Q: The target is a MaoC-like domain-containing protein from Alphaproteobacteria, with this sequence: MGRLLIEGIPFHVDTMGGYVGKPIGESDWMPVDQDRIDLFSEATEDRNPLHVDPAWAAANGPFGSTIAHGFLTLSLLSHLSRSGELQPDGVDYGINLGFERIRFLAPVAVGDRIKLRVTLAEIKPRGAGKWQYKLRCTVITEKTGKTALSAIWLVLFVSAARAGEDGRPFG

The starting design is a 64-residue minibinder: SKEYEPMYKLIKKFGPKGIRALYDEISDGMAADLDFDSDDATATAKARGLNDHDTAVFFKYILQ

Predicted structure:
């Protein structure tokens, strides 16, 4: 899985305008197991039994199993975006600028798998080899096909080689 | 742990199925309507019999 290419439009910073409003990438499926949830619980000190008590969650919880923290699903976007190869050609790296809207919409049950899908909502050229992308992200669960998370992610893509391009006075 | 006692009491009061149904209704509302907010979620909880305290516990411990 990876880039969702449009024939005749290179996946390149100079031609990504042709992808605005379109899906641009998908990750592979990634399992979310109890060991990962437990590590995240320890790292964040969120030890809610909904996440970390499998026996109680199965017997008495509202979801029939433990579920992943919503913030664990969000934190995995960094990894999932790399496996989706979302950085266009012609840039060196992306800078995480933050998010506009994040919604936690459905539980991720333990043992389920998740996938990231991304639509390119907007490109804002910033000059001097910089482009701000607005990425509309959804994380889908395999067992139900439901959206577990939706987010608007802001990333600044940078080409160091183009910092001095004619667009002065950028320098 | 004593920290999660409010959550356990809430689930005992409404049952795990009742809490799941409230969760699903709120989640479906948020998925269908970008303007679905905390007032809408509160109204949904109240319609299912949660008082103010129950609703606060639901938001704090279940919407995770």
């Amino acid at each position: 899985m990876g880039r969702l290419l449009i024939e005749g439009i290179p996946f390149h910073v100079d031609t990504m305008g042709g992808y605005v409003g379109k899906p641009i990438g998908e990750s592979d499926w990634m399992p979310v197991d109890q060991d990962r949830i437990d590590l995240f619980s320890e790292a964040t000190e969120d030890r809610n039994p909904l996440h970390v008590d499998p026996a109680w969650a199965a017997a008495n919880g509202p979801f029939g199993s433990t579920i992943a923290h919503g913030f664990l699903t969000l934190s995995l976007l960094s990894h999932l975006s790399r496996s989706g190869e979302l950085q266009p050609d012609g840039v060196d790296y992306g800078i995480n600028l933050g998010f506009e809207r994040i919604r936690f919409l459905a539980p991720v049950a333990v043992g389920d798998r998740i996938k990231l899908r991304v639509t390119l909502a907007e490109i804002k050229p910033r000059g001097a080899g910089k482009w701000q992308y607005k990425l509309r992200c959804t994380v889908i669960t395999e067992k139900t096909g439901k959206t577990a998370l939706s987010a608007i992610w802001l990333v600044l893509f940078v080409s160091a080689a183009r910092a001095g391009e004619d667009g002065r006075p950028f320098g | 742990s004593k920290e999660y006692e409010p959550m356990y009491k809430l689930i005992k009061k409404f049952g795990p199925k009742g809490i799941r149904a409230l969760y699903d209704e709120i989640s479906d509302g948020m998925a269908a309507d970008l303007d679905f907010d905390s007032d809408d979620a509160t109204a949904t909880a109240k319609a299912r019999g949660l008082n103010d305290h129950d609703t606060a516990v639901f938001f704090k411990y279940i919407l995770q």

Where do they meet?

A: The binder's first helix lies against the target's Arg47 to Leu50 and Trp56. Its second helix runs past the target's loop residues Pro62, Phe63, Leu105 and Pro107, and the following loop meets Arg103 on a target strand. The binder's C-terminal end reaches the target's Asn48 and Gly70. All structures and binding effects here are model predictions, not experimental findings. Each design is compared with the baseline, the best design so far.

Q: What does aspartate 35 to threonine do?

A: It scores level with the starting design, which remains the baseline. Either side chain at this binder loop position only grazes the target's Arg103, so the charge seems dispensable.

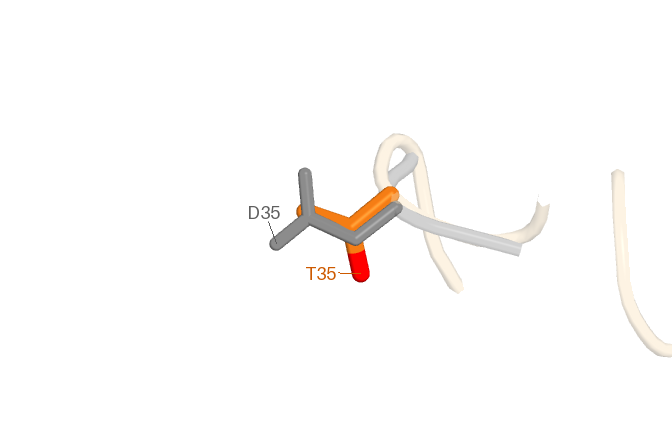
Aspartate 35 to threonine, with the old side chain gray and the new one orange; target residues, blue in these close-ups, are too distant to appear here. Throughout, dashed lines are the polar contacts of just the one model drawn; a bond that most other predictions lack is treated as absent in the text.

Q: And tyrosine 8 to phenylalanine with tyrosine 61 to histidine?

A: Predicted binding is essentially unchanged, and neither is kept. In the first helix, Phe8 rests on the target's Pro49 and Trp56 as tyrosine does. In the fourth, residue 61 bonds to the target's Asn48 through its backbone, which histidine preserves. The binder's Ser27 loses its hydrogen bond to the target's Leu105 backbone at no evident cost.

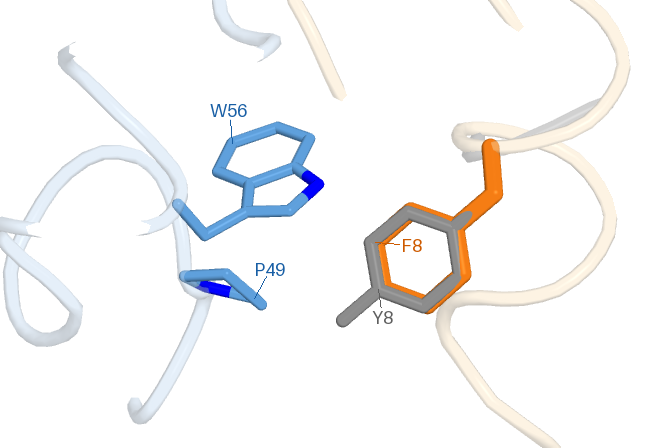
Tyrosine 8 to phenylalanine beside the target's Pro49 and Trp56.

Q: What about tyrosine 8 to methionine, arginine 20 to glutamate and alanine 31 to lysine?

A: Together they are predicted to diminish binding and are dropped. Met8 loses the target's Pro49, while Glu20, in the second helix, loses the target's Phe63. Lys31, like alanine, just brushes the target's Leu105, and the binder's Gln64 loses its backbone bond to the target's Gly70. Thinner hydrophobic contact may be responsible, but no one substitution can be blamed.

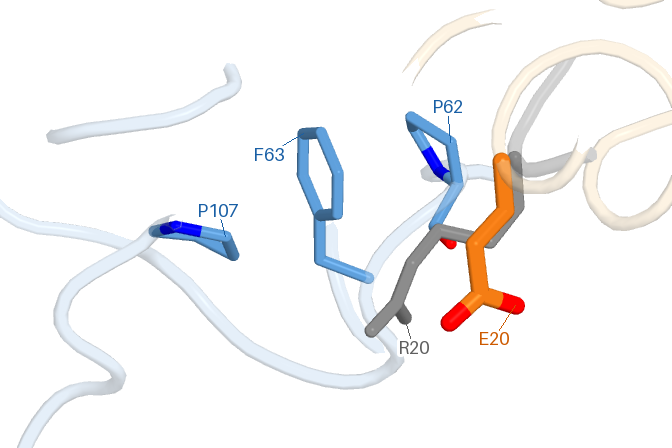
Arginine 20 to glutamate near the target's Pro62, Phe63 and Pro107.

Q: How does leucine 34 to glutamate fare?

A: It is predicted to boost binding and becomes the baseline. This loop residue's backbone keeps its hydrogen bond to the target's Arg103 and adds one to Arg101. The binder's Met30 now also leans on Arg103, though its Asp33 loses a bond there. An acidic side chain plausibly suits these arginines better than leucine does.

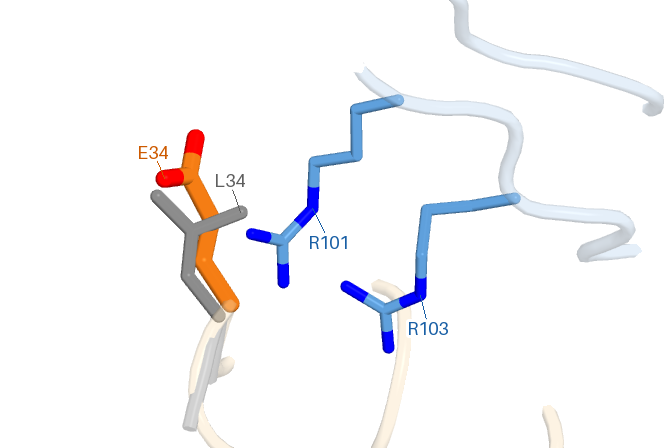
Leucine 34 to glutamate with the target's Arg101 and Arg103.

Q: What happens with methionine 7 to phenylalanine, alanine 31 to proline and glutamine 64 to arginine?

A: The design scores below the baseline and is set aside. Phe7 keeps methionine's contacts with the target's Pro49, Leu50 and Trp56. Pro31 gains a backbone bond to the target's Arg103, but the binder's Ser27 bond disappears, and Arg64 loses the bond to the target's Gly70. Proline may strain the second helix, though its effect is not isolated.

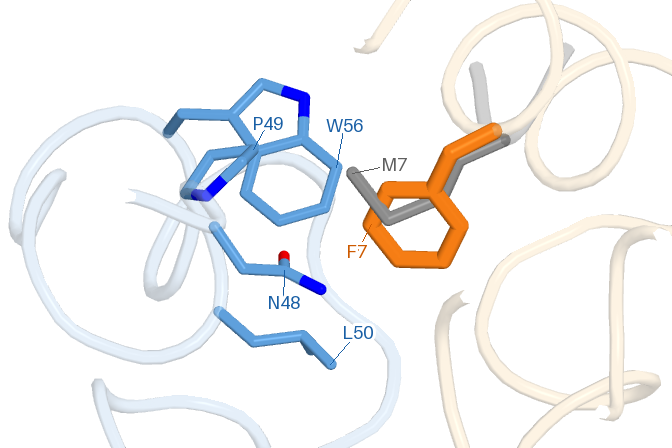
Methionine 7 to phenylalanine among the target's Asn48, Pro49, Leu50 and Trp56.

Q: And tyrosine 4 to lysine with arginine 20 to glutamine?

A: The pair is predicted to destabilize the complex severely, so the baseline stands. The binder's Tyr4 lies along the target's Arg47, Asn48 and Pro49 and hydrogen bonds to the Asn48 backbone. Lysine loses that bond and the Arg47 contact, perhaps through charge repulsion. Gln20 also gives up the target's Phe63, so either substitution could contribute.

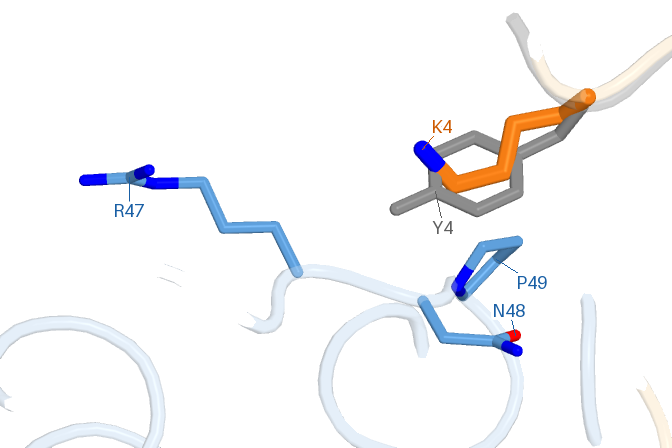
Tyrosine 4 to lysine against the target's Arg47, Asn48 and Pro49.

Q: What about tyrosine 8 to phenylalanine, now with aspartate 28 to glutamate?

A: This scores about the same as the baseline and is not adopted. Phe8 again preserves the ring's contacts. In the second helix, Glu28 loses aspartate's faint touch on the target's Lys146. A salt bridge appears between the binder's Glu34 and the target's Arg101, without a net gain.

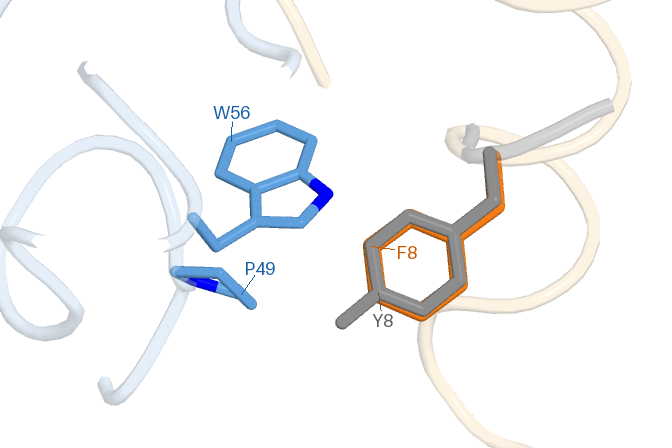
Tyrosine 8 to phenylalanine next to the target's Pro49 and Trp56.

Q: What does proline 16 to leucine do?

A: Predicted binding is sharply diminished, and proline stays. In the binder's second helix, Pro16 skims the target's Asn60, Gly61 and Pro62, whereas leucine presses against them. The added contact does not explain the loss; leucine may crowd this turn, or proline may help shape the binder.

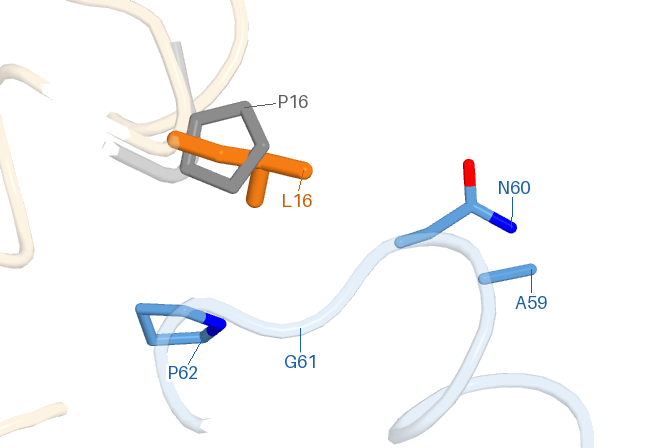
Proline 16 to leucine facing the target's Ala59, Asn60, Gly61 and Pro62.

Q: And alanine 31 to valine?

A: It makes no real difference to predicted binding, so alanine remains. Valine sits more fully against the target's Leu105, but that extra hydrophobic contact is apparently not enough.

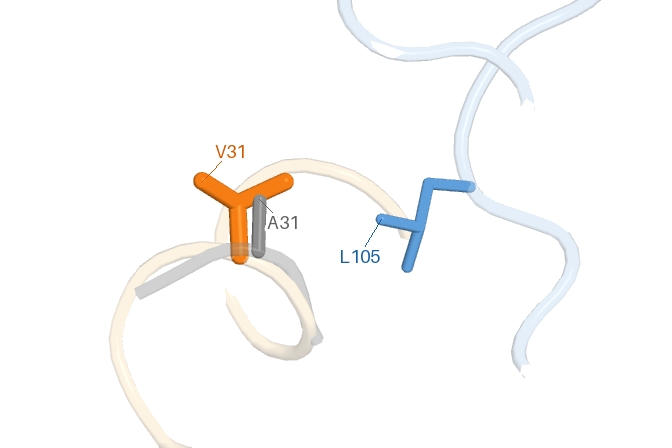
Alanine 31 to valine beside the target's Leu105.

Q: How about methionine 7 to phenylalanine with isoleucine 11 to lysine?

A: The design scores far below the baseline and is discarded. No reliable binding arrangement emerges, so the new contacts are unknown. In the baseline, both first-helix residues cover the target's Trp56. Since Phe7 holds its contacts in an earlier design, the likelier culprit is lysine's charge on this hydrophobic patch.

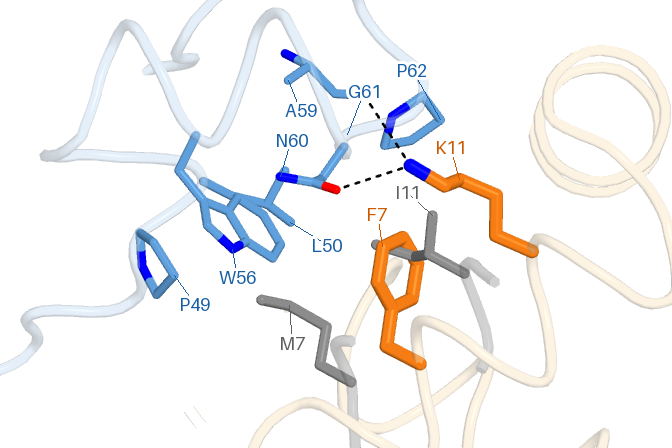
Methionine 7 to phenylalanine and isoleucine 11 to lysine, with the target's Pro49, Leu50, Trp56 and Ala59 to Pro62.

Q: What follows from arginine 20 to valine, aspartate 28 to serine and glutamine 64 to leucine?

A: They are predicted to destabilize the complex greatly, and none is kept. Val20 still meets the target's Pro62 and Phe63, Ser28 makes no lasting contact, and Leu64 trades the bond to the target's Gly70 for a glancing touch on Phe71. These changes do not readily explain so large a drop, although every design replacing the binder's Arg20 scores lower.

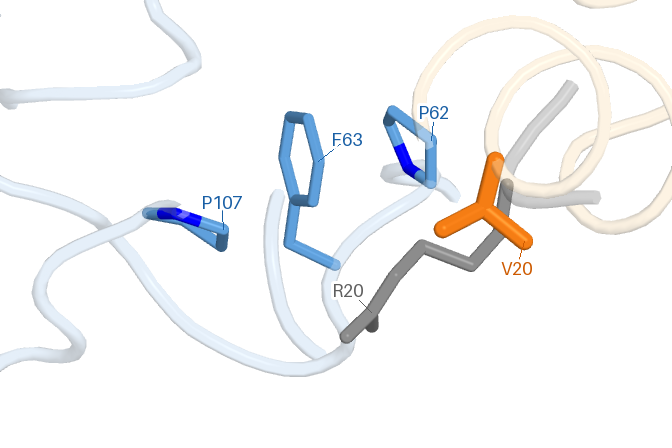
Arginine 20 to valine near the target's Pro62, Phe63 and Pro107.

Q: And tyrosine 23 to leucine?

A: Binding is predicted to diminish, so tyrosine stays. Leucine still reaches the target's Phe63 and Pro107 from the second helix, but the binder's Glu34 loses its backbone bond to the target's Arg103. A broad aromatic ring probably fits between those ringed residues better and steadies the helix.

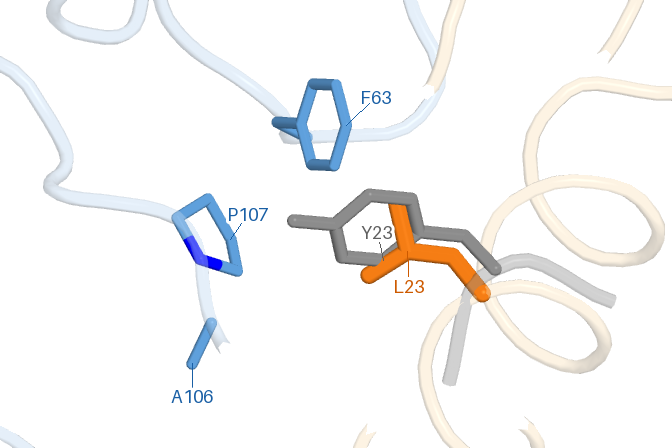
Tyrosine 23 to leucine with the target's Phe63, Ala106 and Pro107.

Q: What about alanine 31 to glycine?

A: It scores below the baseline and is dropped. Residue 31 leaves the target's Leu105, and the binder loses the Ser27 bond, Met30's side-chain contact with Arg103 and Glu34's bond to Arg101. A new salt bridge from its Asp35 to the target's Arg103 does not compensate. Glycine's flexibility may loosen the helix end.

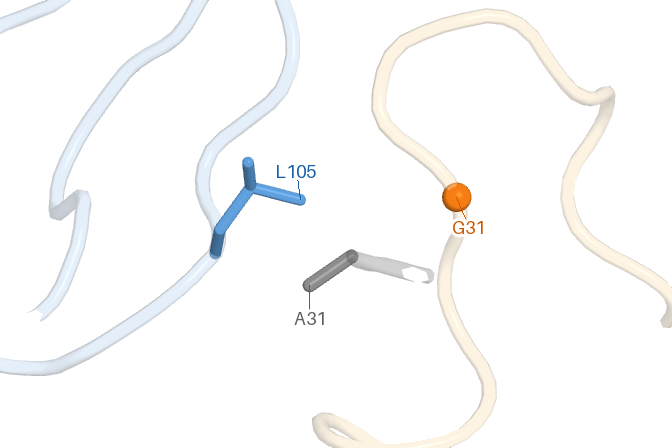
Alanine 31 to glycine beside the target's Leu105.

Q: What do tyrosine 4 to phenylalanine, methionine 30 to lysine and isoleucine 62 to phenylalanine do?

A: A large loss of binding is predicted, and the baseline holds. Phe4 keeps its neighbors but lacks the hydroxyl to bond with the target's Asn48. Lys30 abandons the target's Arg103 and Leu105, possibly repelled by the arginine, and the binder's Ser27 and Gln64 bonds go too. The gains fall short: the fourth helix's Phe62 settles against the target's Leu50 and Pro62, and the binder's Asp28 pairs with the target's Lys146.

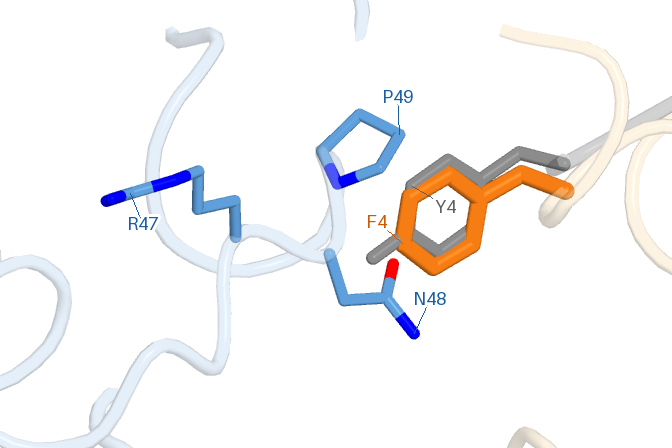
Tyrosine 4 to phenylalanine against the target's Arg47, Asn48 and Pro49.

Q: And alanine 32 to lysine?

A: It scores level with the baseline and is not retained. Neither side chain at this second-helix position engages the target. The binder's Glu34 loses its bond to the target's Arg101, suggesting that this bond is not essential.

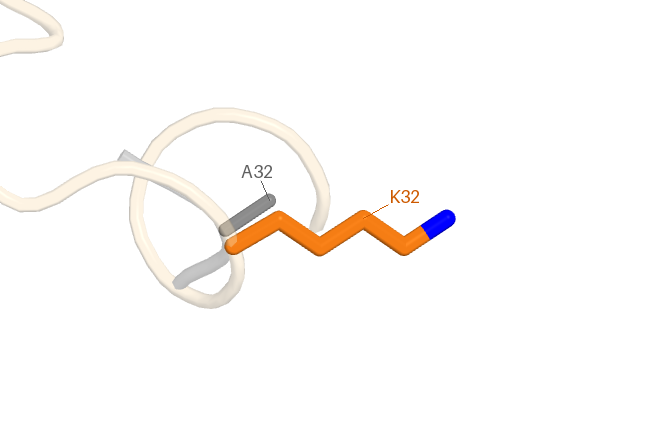
Alanine 32 to lysine, with no target residue near enough to draw.

Q: What about tyrosine 8 to isoleucine with glutamine 64 to asparagine?

A: Predicted binding hardly moves, so the baseline is unchanged. Ile8 keeps the target's Trp56 but loses Pro49, and Asn64 loses the bond to the target's Gly70. Those same losses are therefore unlikely to explain the earlier drops by themselves.

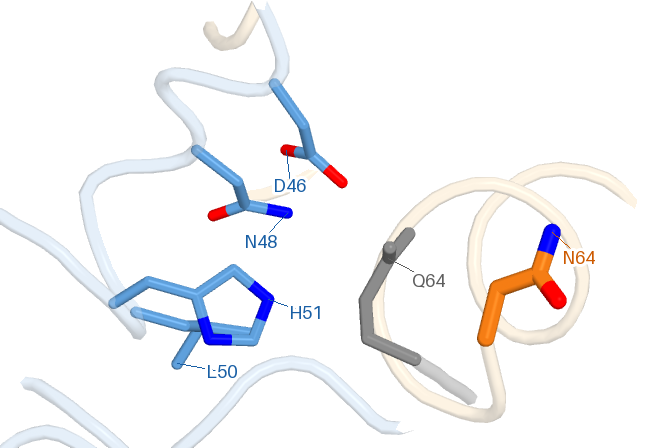
Glutamine 64 to asparagine near the target's Asp46, Asn48, Leu50 and His51.

Q: How do alanine 31 to glutamate and tyrosine 61 to aspartate fare?

A: They are predicted to stabilize the complex, and both join the baseline. Glu31 lies against the target's Leu105 and hydrogen bonds to Thr147, while Asp61 keeps the backbone bond to the target's Asn48. The binder's Tyr23 and Ser27 gain bonds to the target's backbone at Leu105 and Ala106, respectively, though Glu34's bond to Arg101 goes. The second helix seems better seated, but neither substitution can claim sole credit.

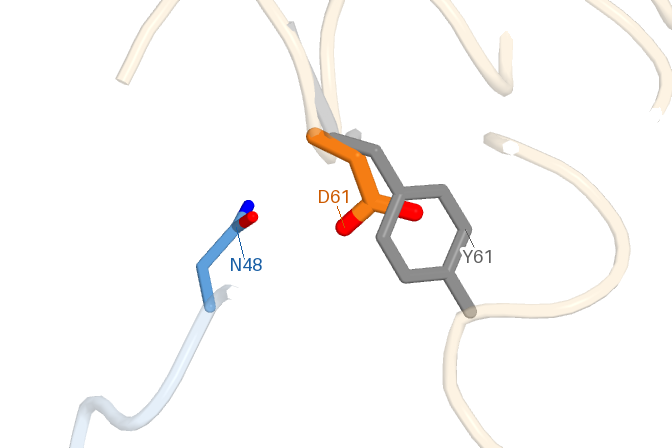
Tyrosine 61 to aspartate beside the target's Asn48.

Q: And glutamate 31 to aspartate, threonine 55 to valine and phenylalanine 59 to lysine?

A: This scores above the baseline and replaces it. Asp31 stays against the target's Leu105 but loses the Thr147 bond. Positions 55 and 59, in the fourth helix, have no persistent target contact before or after. The binder's Gln64 now nestles against the target's Gly70 and bonds to the Leu105 backbone. The fourth helix may shift favorably, but the cause is not isolated.

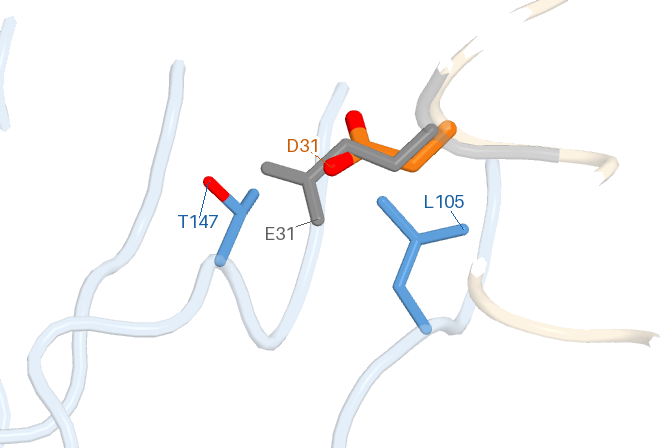
Glutamate 31 to aspartate with the target's Leu105 and Thr147.

Q: Which design is best overall?

A: That last one, which scores far above the start with a confidently predicted interface. It carries Asp31, Glu34, Val55, Lys59 and Asp61, and its Glu34 forms a salt bridge with the target's Arg101. Its sequence is: SKEYEPMYKLIKKFGPKGIRALYDEISDGMDADEDFDSDDATATAKARGLNDHDVAVFKKDILQ

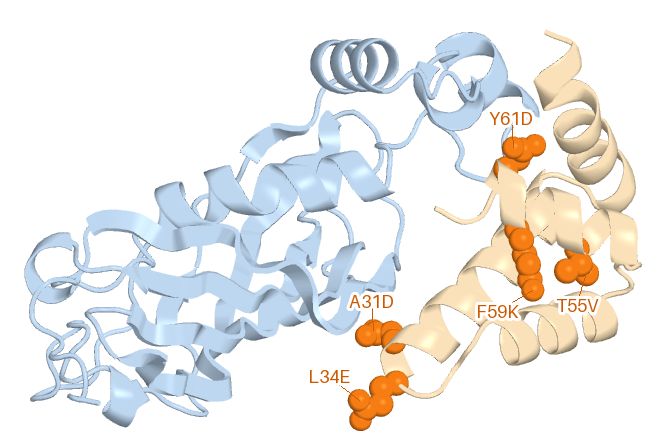
The final complex, with the target pale blue, the binder pale orange and the side chains that differ from the start as orange spheres.

Q: What does this target want from a binder?

A: The predictions favor hydrophobic side chains at binder positions 7, 8 and 11, covering the target's patch from Pro49 to Trp56, with some freedom at 8. They favor the binder's Tyr23 against the target's Phe63 and Pro107, and Ser27 and Met30 along the target's Leu105. Tyr4, with its hydrogen bond, and Arg20 look worth keeping, though both are replaced only in combinations.

Near the target's arginines, the binder's loop bonds through its backbone, and glutamate at 34 is the one substitution favored on its own. Acidic residues at binder positions 31 and 61 are favored as parts of larger changes, while 32 and 35 appear tolerant.

The predictions disfavor leucine at binder positions 16 and 23, glycine at 31 and, less certainly, lysine at 4, 11 or 30. More contact alone does not guarantee better predicted binding.